# Side-chain swaps in a nanobody against an ATPase

The target was an ATPase, possibly a single domain of it, with this sequence: MSQTIAAIGEQALLDGFRLAGVSVFASSTDEEIRRAWTALPAHTAVVILTPRSAHALAPVMADPRSPMTVVLP

The binder was a 119-residue nanobody that started as: QVQLQESGGGLVQPGGSLRLSCAASGFTYDVLLQSWVRQAPGEGREWVSTIIVLIGMPYYADSVKGRFTIARDNVKNTLYLLMDSLKSDDTAVYYCARVVYLRGALAYWGQGTQVTVSS

The predicted pose of the binder on its target:
């Protein structure tokens, strides 16, 4: 089973994760951020979030079925 | 200046073992994650393993799970990849990477170390 590390947020903040094993979902609006969240692979182990993305996703991150999140400073 | 230097590669027979090292120097920024990535001749880069430093958890590609172990030594500032049960498909140049947070995520890469699995 493949473990997946994802990142959601502004491309300029997340580009450094590419090729290091992180699947980057470049998203710049609240709607794009929420679509990226919904599109996460089922086996996503952890999601790295920019502060903007964490704000947009706050209502849904309380779900205990949600993957673990790490918010960037 | 920041630097990553891999070592420990070499020629090994199928079923053999190797330990790769990645020594880091000059880093003063918070490290977000550390990874191993490999590239076989004529192929794209393939992710191997990552430690997410903030949560201390290791992650592996399916192709290496159960055979490879990623580990850190914070005293020596060194990342390791312990490779067991090596197969010919593991032949590649192995790169370590360190992602730090500055004005966004910024990746640093080592020069690579060659691993060759051949009978």
């Amino acid at each position: 089973m493949s473990q997946t590390i994802a990142a959601i947020g502004e491309q300029a903040l997340l580009d450094g994760f590419r090729l290091a094993g992180v699947s980057v979902f470049a998203s710049s609006t609240d709607e794009e951020i929420r679509r990226a969240w919904t599109a996460l692979p089922a086996h996503t182990a952890v999601v790295i979030l920019t502060p903007r993305s964490a704000h947009a996703l706050a209502p849904v991150m309380a779900d205990p079925r949600s993957p673990m999140t790490v918010v960037l400073p | 200046q920041v630097q990553l230097q891999e070592s420990g590669g070499g020629l090994v027979q199928p079923g053999g073992s190797l330990r790769l090292s990645c020594a880091a120097s000059g880093f003063t920024y918070d490290v977000l994650l550390q990874s191993w990535v490999r590239q076989a001749p004529g192929e794209g880069r393939e992710w191997v393993s990552t430690i997410i430093v903030l949560i201390g958890m290791p992650y592996y590609a399916d192709s290496v799970k159960g055979r490879f172990t990623i580990a850190r030594d914070n005293v020596k500032n060194t990342l390791y990849l312990l490779m067991d049960s090596l197969k010919s498909d593991d032949t590649a140049v192995y790169y370590c990477a360190r992602v730090v947070y500055l004005r966004g995520a910024l990746a640093y890469w080592g020069q690579g170390t060659q691993v060759t699995v051949s009978s």

The target's site was largely nonpolar. It comprised a helical stretch bearing Leu13, Gly16 and Phe17, a loop through Leu19 and Ala20, and strands presenting Ile5, Val46, Ile48 and Val70, with Leu72 nearby. Numbering is sequential along each chain and follows no antibody scheme. All structures and binding outcomes here were computed, and none came from an experiment.

Each variant was compared with the parent sequence, meaning the best design up to that point.

## Variant 1: I52E and Y59R

Swapping in I52E and Y59R was predicted to diminish binding. In the binder's CDR2, Ile52 had rested on target Ile5 and Val46, and Tyr59 on those two and Ala45. The variant could not be placed reliably, but two charges probably suited this nonpolar patch poorly.

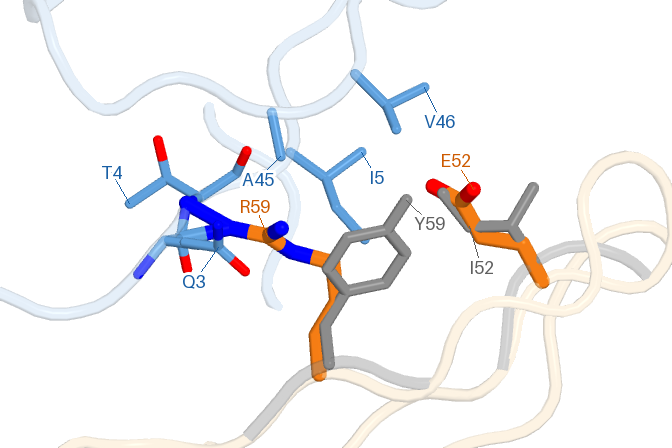
I52E and Y59R near target Ile5, Ala45 and Val46, with old side chains gray, new ones orange and target residues blue. Throughout, dashed lines are the polar contacts of just the one model drawn; the text follows the consensus of the predictions, so the two can differ.

## Variant 2: T50Q and P58S

The CDR2 pair T50Q and P58S diminished predicted binding. Binder Thr50 had touched target Ile5 and hydrogen-bonded to the backbone of target Ala20, while binder Pro58 had no lasting contact. No dependable model emerged. Glutamine may have been too long for that hydrogen bond, though the swaps were not separated.

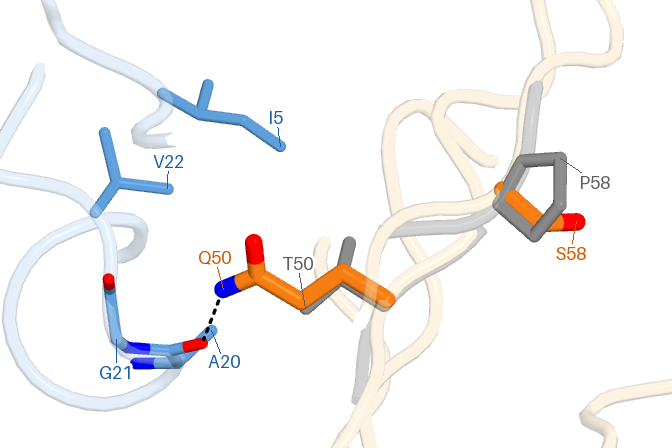
T50Q and P58S with target Ile5, Ala20 and Gly21.

## Variant 3: I52Y and Y59K

With I52Y and Y59K, binding was predicted to diminish. The binding geometry became uncertain, leaving the new contacts unknown. A ring at binder position 52 may have crowded target Ile5 and Val46, or lysine may have covered them less well than the flat tyrosine had.

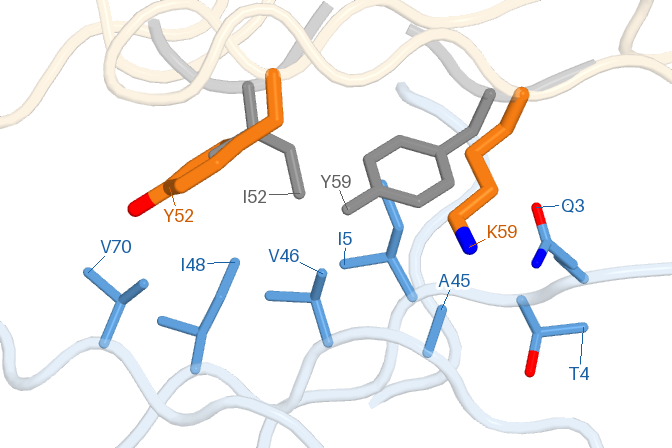
I52Y and Y59K beside target Ile5, Val46, Ile48 and Val70.

## Variant 4: L33W

On its own, L33W was predicted to diminish binding. Leu33, in the binder's CDR1, had lain against target Phe17, and the tryptophan variant found no clear placement. Although also hydrophobic, the double ring was probably too bulky for the space.

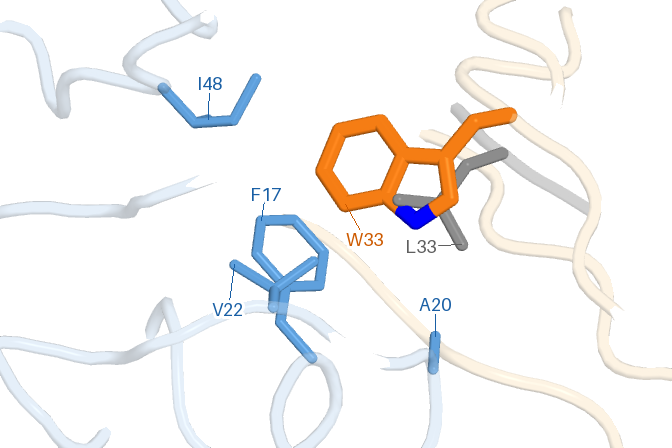
L33W next to target Phe17, Ala20 and Val22.

## Variant 5: L32Y and L33I

Combining L32Y with L33I left predicted binding about the same, and neither was kept. Binder Tyr32 retained leucine's contacts with target Phe17 and Leu72 and added Ile48. Binder Ile33 still met target Phe17. The extra reach may have been offset by burying a hydroxyl or by isoleucine's different branching.

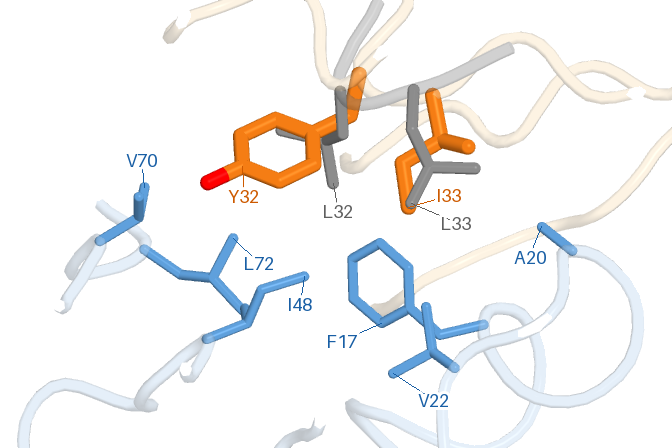
L32Y and L33I among target Phe17, Ile48 and Leu72.

## Variant 6: L32F and P58A

Together, L32F and P58A were predicted to boost binding greatly, and both entered the parent sequence. Where binder Leu32 had reached only target Phe17 and Leu72, Phe32 also reached Ile48 and Val70, bridging helix and strands. Binder Tyr101 gained contact with target Phe17, although binder Ala105 lost a backbone hydrogen bond to target Gly16.

Binder position 58 had no stable contact before or after. Fuller nonpolar packing by the ring was therefore the likelier cause, but removing proline could also have helped the loop settle.

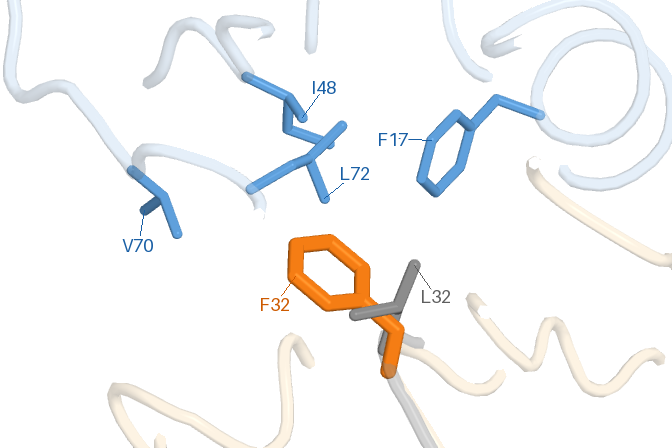
L32F with target Phe17, Ile48, Val70 and Leu72.

## Variant 7: Y59M and A105E

Predicted binding diminished sharply with Y59M and A105E. Ala105, in the binder's CDR3, had sat against target Gly16 and Phe17, with a backbone hydrogen bond to target Leu13. No trustworthy complex was obtained. Glutamate may not have fitted so close to the helix, and methionine removed the ring that had covered target Ile5, Ala45 and Val46.

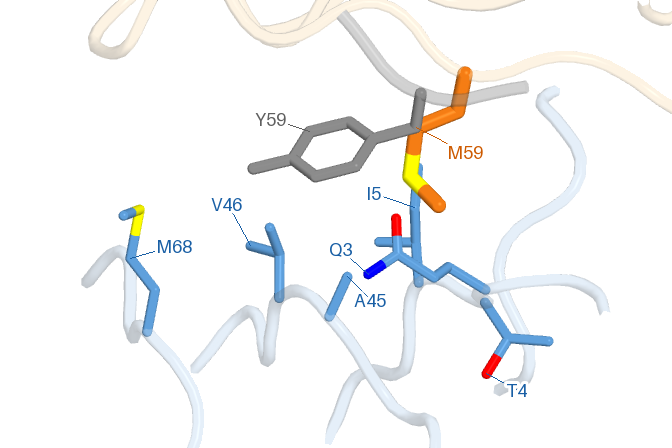
Y59M near target Ile5, Ala45 and Val46.

## Variant 8: R103L and A105L

The CDR3 swaps R103L and A105L were predicted to diminish binding severely. Binder Arg103 had only grazed target Leu13, whereas binder Ala105 had fitted closely against the helix. The new contacts could not be resolved. Both larger replacements for Ala105 had now accompanied large losses, suggesting a size limit, though neither was tested alone.

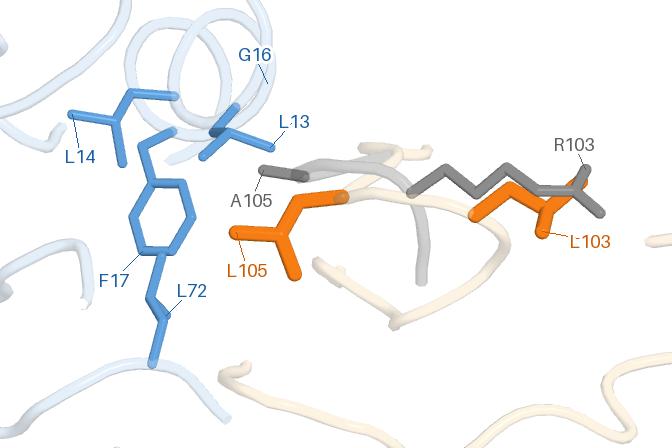
R103L and A105L along target Leu13, Gly16 and Phe17.

## Variant 9: V99W and G104S

Introducing V99W and G104S made little difference to predicted binding, so the parent sequence stood. In CDR3, binder Val99 had touched only target Phe17, while Trp99 also covered Gly16, Leu19 and Ala20. Binder Ser104 met target Leu13 more fully than glycine had. These added contacts did not explain the unchanged outcome.

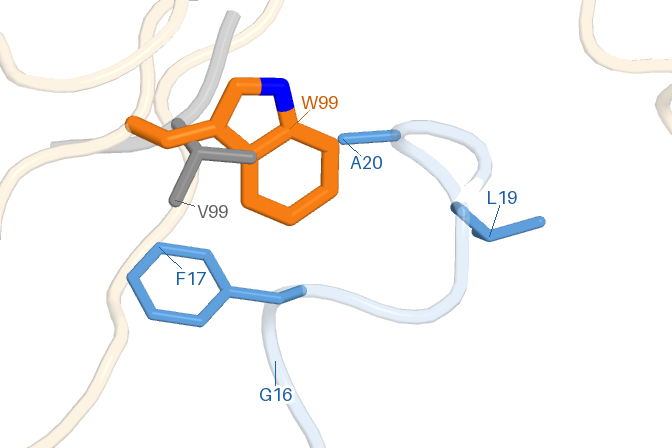
V99W beside target Gly16, Phe17, Leu19 and Ala20.

## Variant 10: V99F

The single swap V99F was predicted to boost binding and was carried forward. Binder Phe99 extended valine's contact with target Phe17 to Gly16, Leu19 and Ala20. The backbone of target Ala20 now hydrogen-bonded to binder Trp47 and Thr50 and no longer to binder Ser35.

The ring plausibly filled space that valine had left empty. Tryptophan had made the same contacts without a gain, so its extra bulk or the accompanying G104S may have carried a cost.

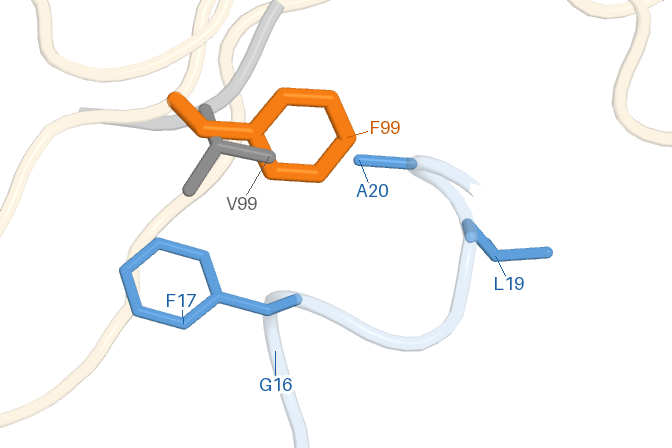
V99F beside target Gly16, Phe17, Leu19 and Ala20.

## Variant 11: F32A and Y101G

Binding was predicted to diminish with F32A and Y101G. In this parent sequence, Phe32 had leaned on target Val70 and Leu72, and the binder's CDR3 Tyr101 on target Leu13, Phe17, Leu72 and Pro73. Alanine and glycine only skimmed the surface. Lost nonpolar packing was the likely cause, with each swap's share unknown.

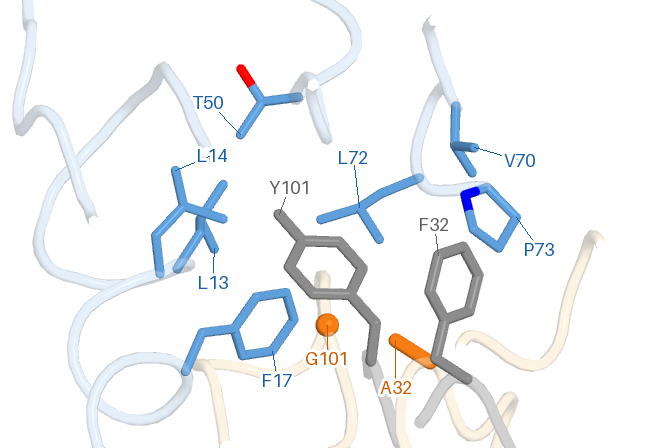
F32A and Y101G with target Leu13, Phe17, Val70 and Leu72.

## Variant 12: Y101V

Y101V left predicted binding roughly unchanged and was not adopted. Binder Val101 kept only target Pro73 from tyrosine's contacts, while binder Leu54 picked up target Val70. The ring at 101 thus seemed dispensable, hinting that the previous loss came from F32A or from glycine's flexibility.

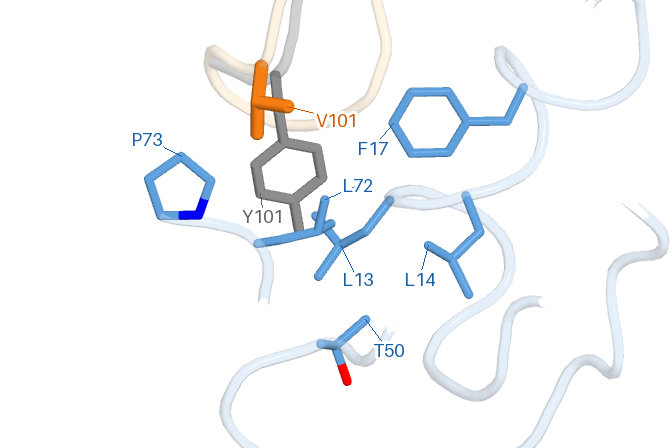
Y101V near target Leu13, Phe17, Leu72 and Pro73.

## Variant 13: G56D and M57S

The CDR2 swaps G56D and M57S boosted predicted binding, and both joined the parent sequence. Neither new residue held a consistent contact, and binder Met57's contact with target Met68 disappeared. Elsewhere, binder Ile52 exchanged target Ile5 for Val70, binder Leu54 also met Val70, and binder Ser35 touched target Ala20. The loop may have shifted favorably, but direct contacts did not account for the gain.

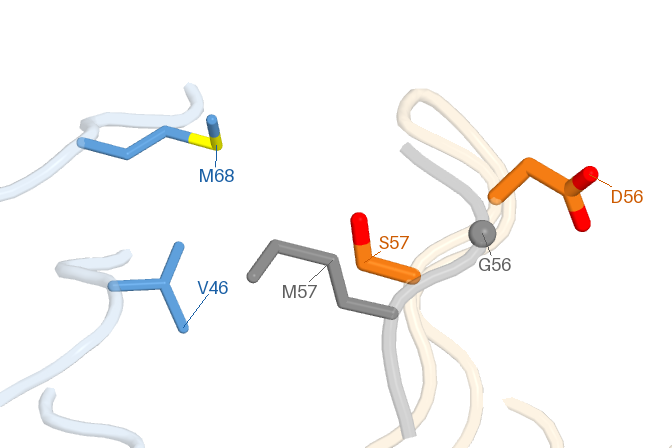
G56D and M57S with target Val46 and Met68.

## Variant 14: L33T and Y101F

Pairing L33T with Y101F was predicted to diminish binding. Binder Leu33 had pressed against target Phe17, which Thr33 merely brushed. Binder Phe101 matched tyrosine's contacts with target Leu13, Phe17 and Leu72. Since position 101 had tolerated valine, the smaller, more polar threonine was the likelier cause.

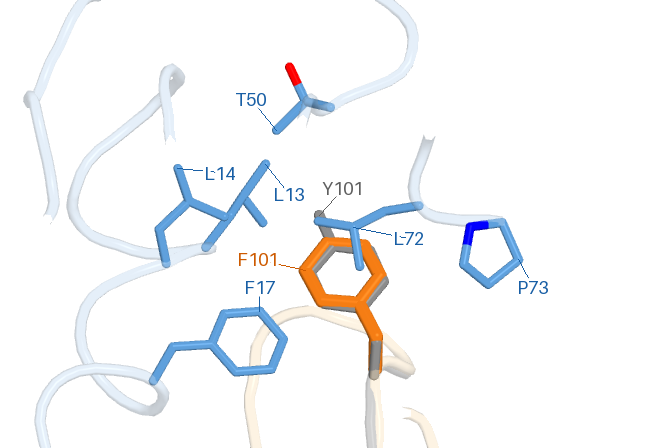
Y101F near target Leu13, Phe17 and Leu72.

## Variant 15: Y59M

Tested alone, Y59M diminished predicted binding. Binder Met59 kept target Ile5 and Ala45 but traded Val46 for the polar Gln3. A flexible chain apparently covered this patch less well than a rigid ring. The loss was milder than in variant 7, consistent with an added cost from A105E, although the parent sequences differed.

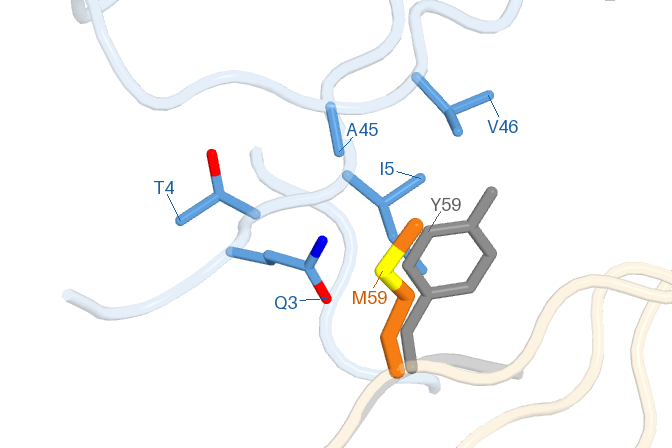
Y59M among target Gln3, Ile5, Ala45 and Val46.

## Variant 16: F32L and F99V

The reversions F32L and F99V were predicted to diminish binding greatly. Binder Leu32 lost target Ile48 and Val70, binder Val99 retained only target Phe17, and binder Trp47 lost its hydrogen bond to target Ala20. Because the CDR2 swaps remained, this supported a major role for the two rings together.

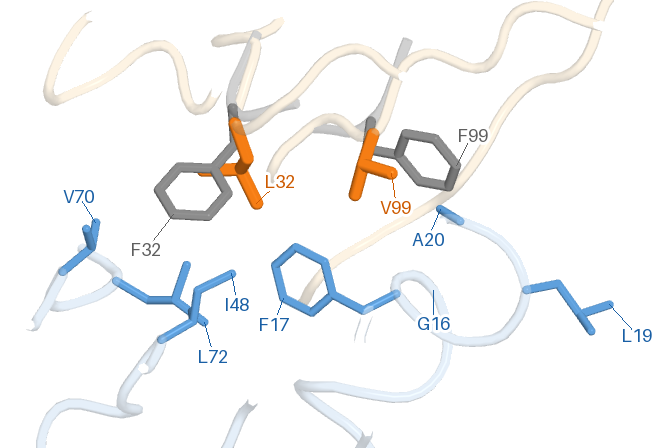
F32L and F99V with target Phe17, Leu19, Ala20, Ile48 and Val70.

## Variant 17: Y59D

With Y59D, predicted binding diminished steeply. Binder Asp59 formed hydrogen bonds to target Thr4 and still touched Ile5, but gave up tyrosine's contacts with target Ala45 and Val46. Binder Thr50 also lost target Ile5. The new bonds probably could not repay the lost packing and the cost of stripping water from a charge.

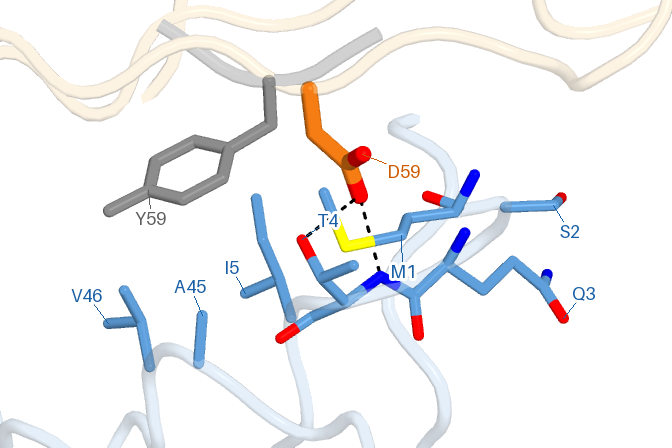
Y59D near target Thr4, Ile5, Ala45 and Val46.

## The design with L32F, G56D, M57S, P58A and V99F

Variant 13 was the best overall, with a confidently modelled interface and far better predicted binding than the start. Its sequence was: QVQLQESGGGLVQPGGSLRLSCAASGFTYDVFLQSWVRQAPGEGREWVSTIIVLIDSAYYADSVKGRFTIARDNVKNTLYLLMDSLKSDDTAVYYCARFVYLRGALAYWGQGTQVTVSS

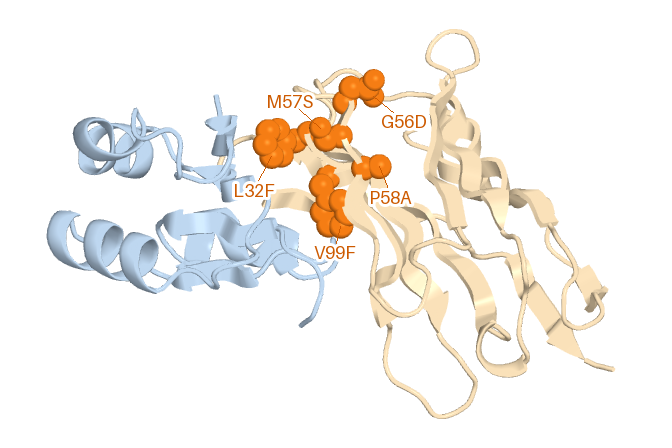
The whole final complex, with the target pale blue, the binder pale orange and side chains that differ from the start as orange spheres.

## What the predictions favored

The predictions favored fitted nonpolar packing around target Phe17 and across the neighboring strands. Three binder rings stood out: Phe32 linking target Phe17 to Ile48, Val70 and Leu72; Phe99 covering target Gly16, Phe17, Leu19 and Ala20; and Tyr59 lying over target Ile5, Ala45 and Val46. Tyrosine at binder position 32 and tryptophan at 99, each tried with another swap, brought no gain.

Elsewhere on the binder, the models favored a medium aliphatic side chain at 33. On the weaker evidence of paired swaps, they also favored keeping Thr50, Ile52 and the small Ala105. Position 101 tolerated valine, and polar residues suited 56 and 57, where they made no lasting target contact. The changes to avoid were charge against the nonpolar strands, tryptophan at 33, probably extra bulk at 105, and loss of the rings at 32, 59 and 99.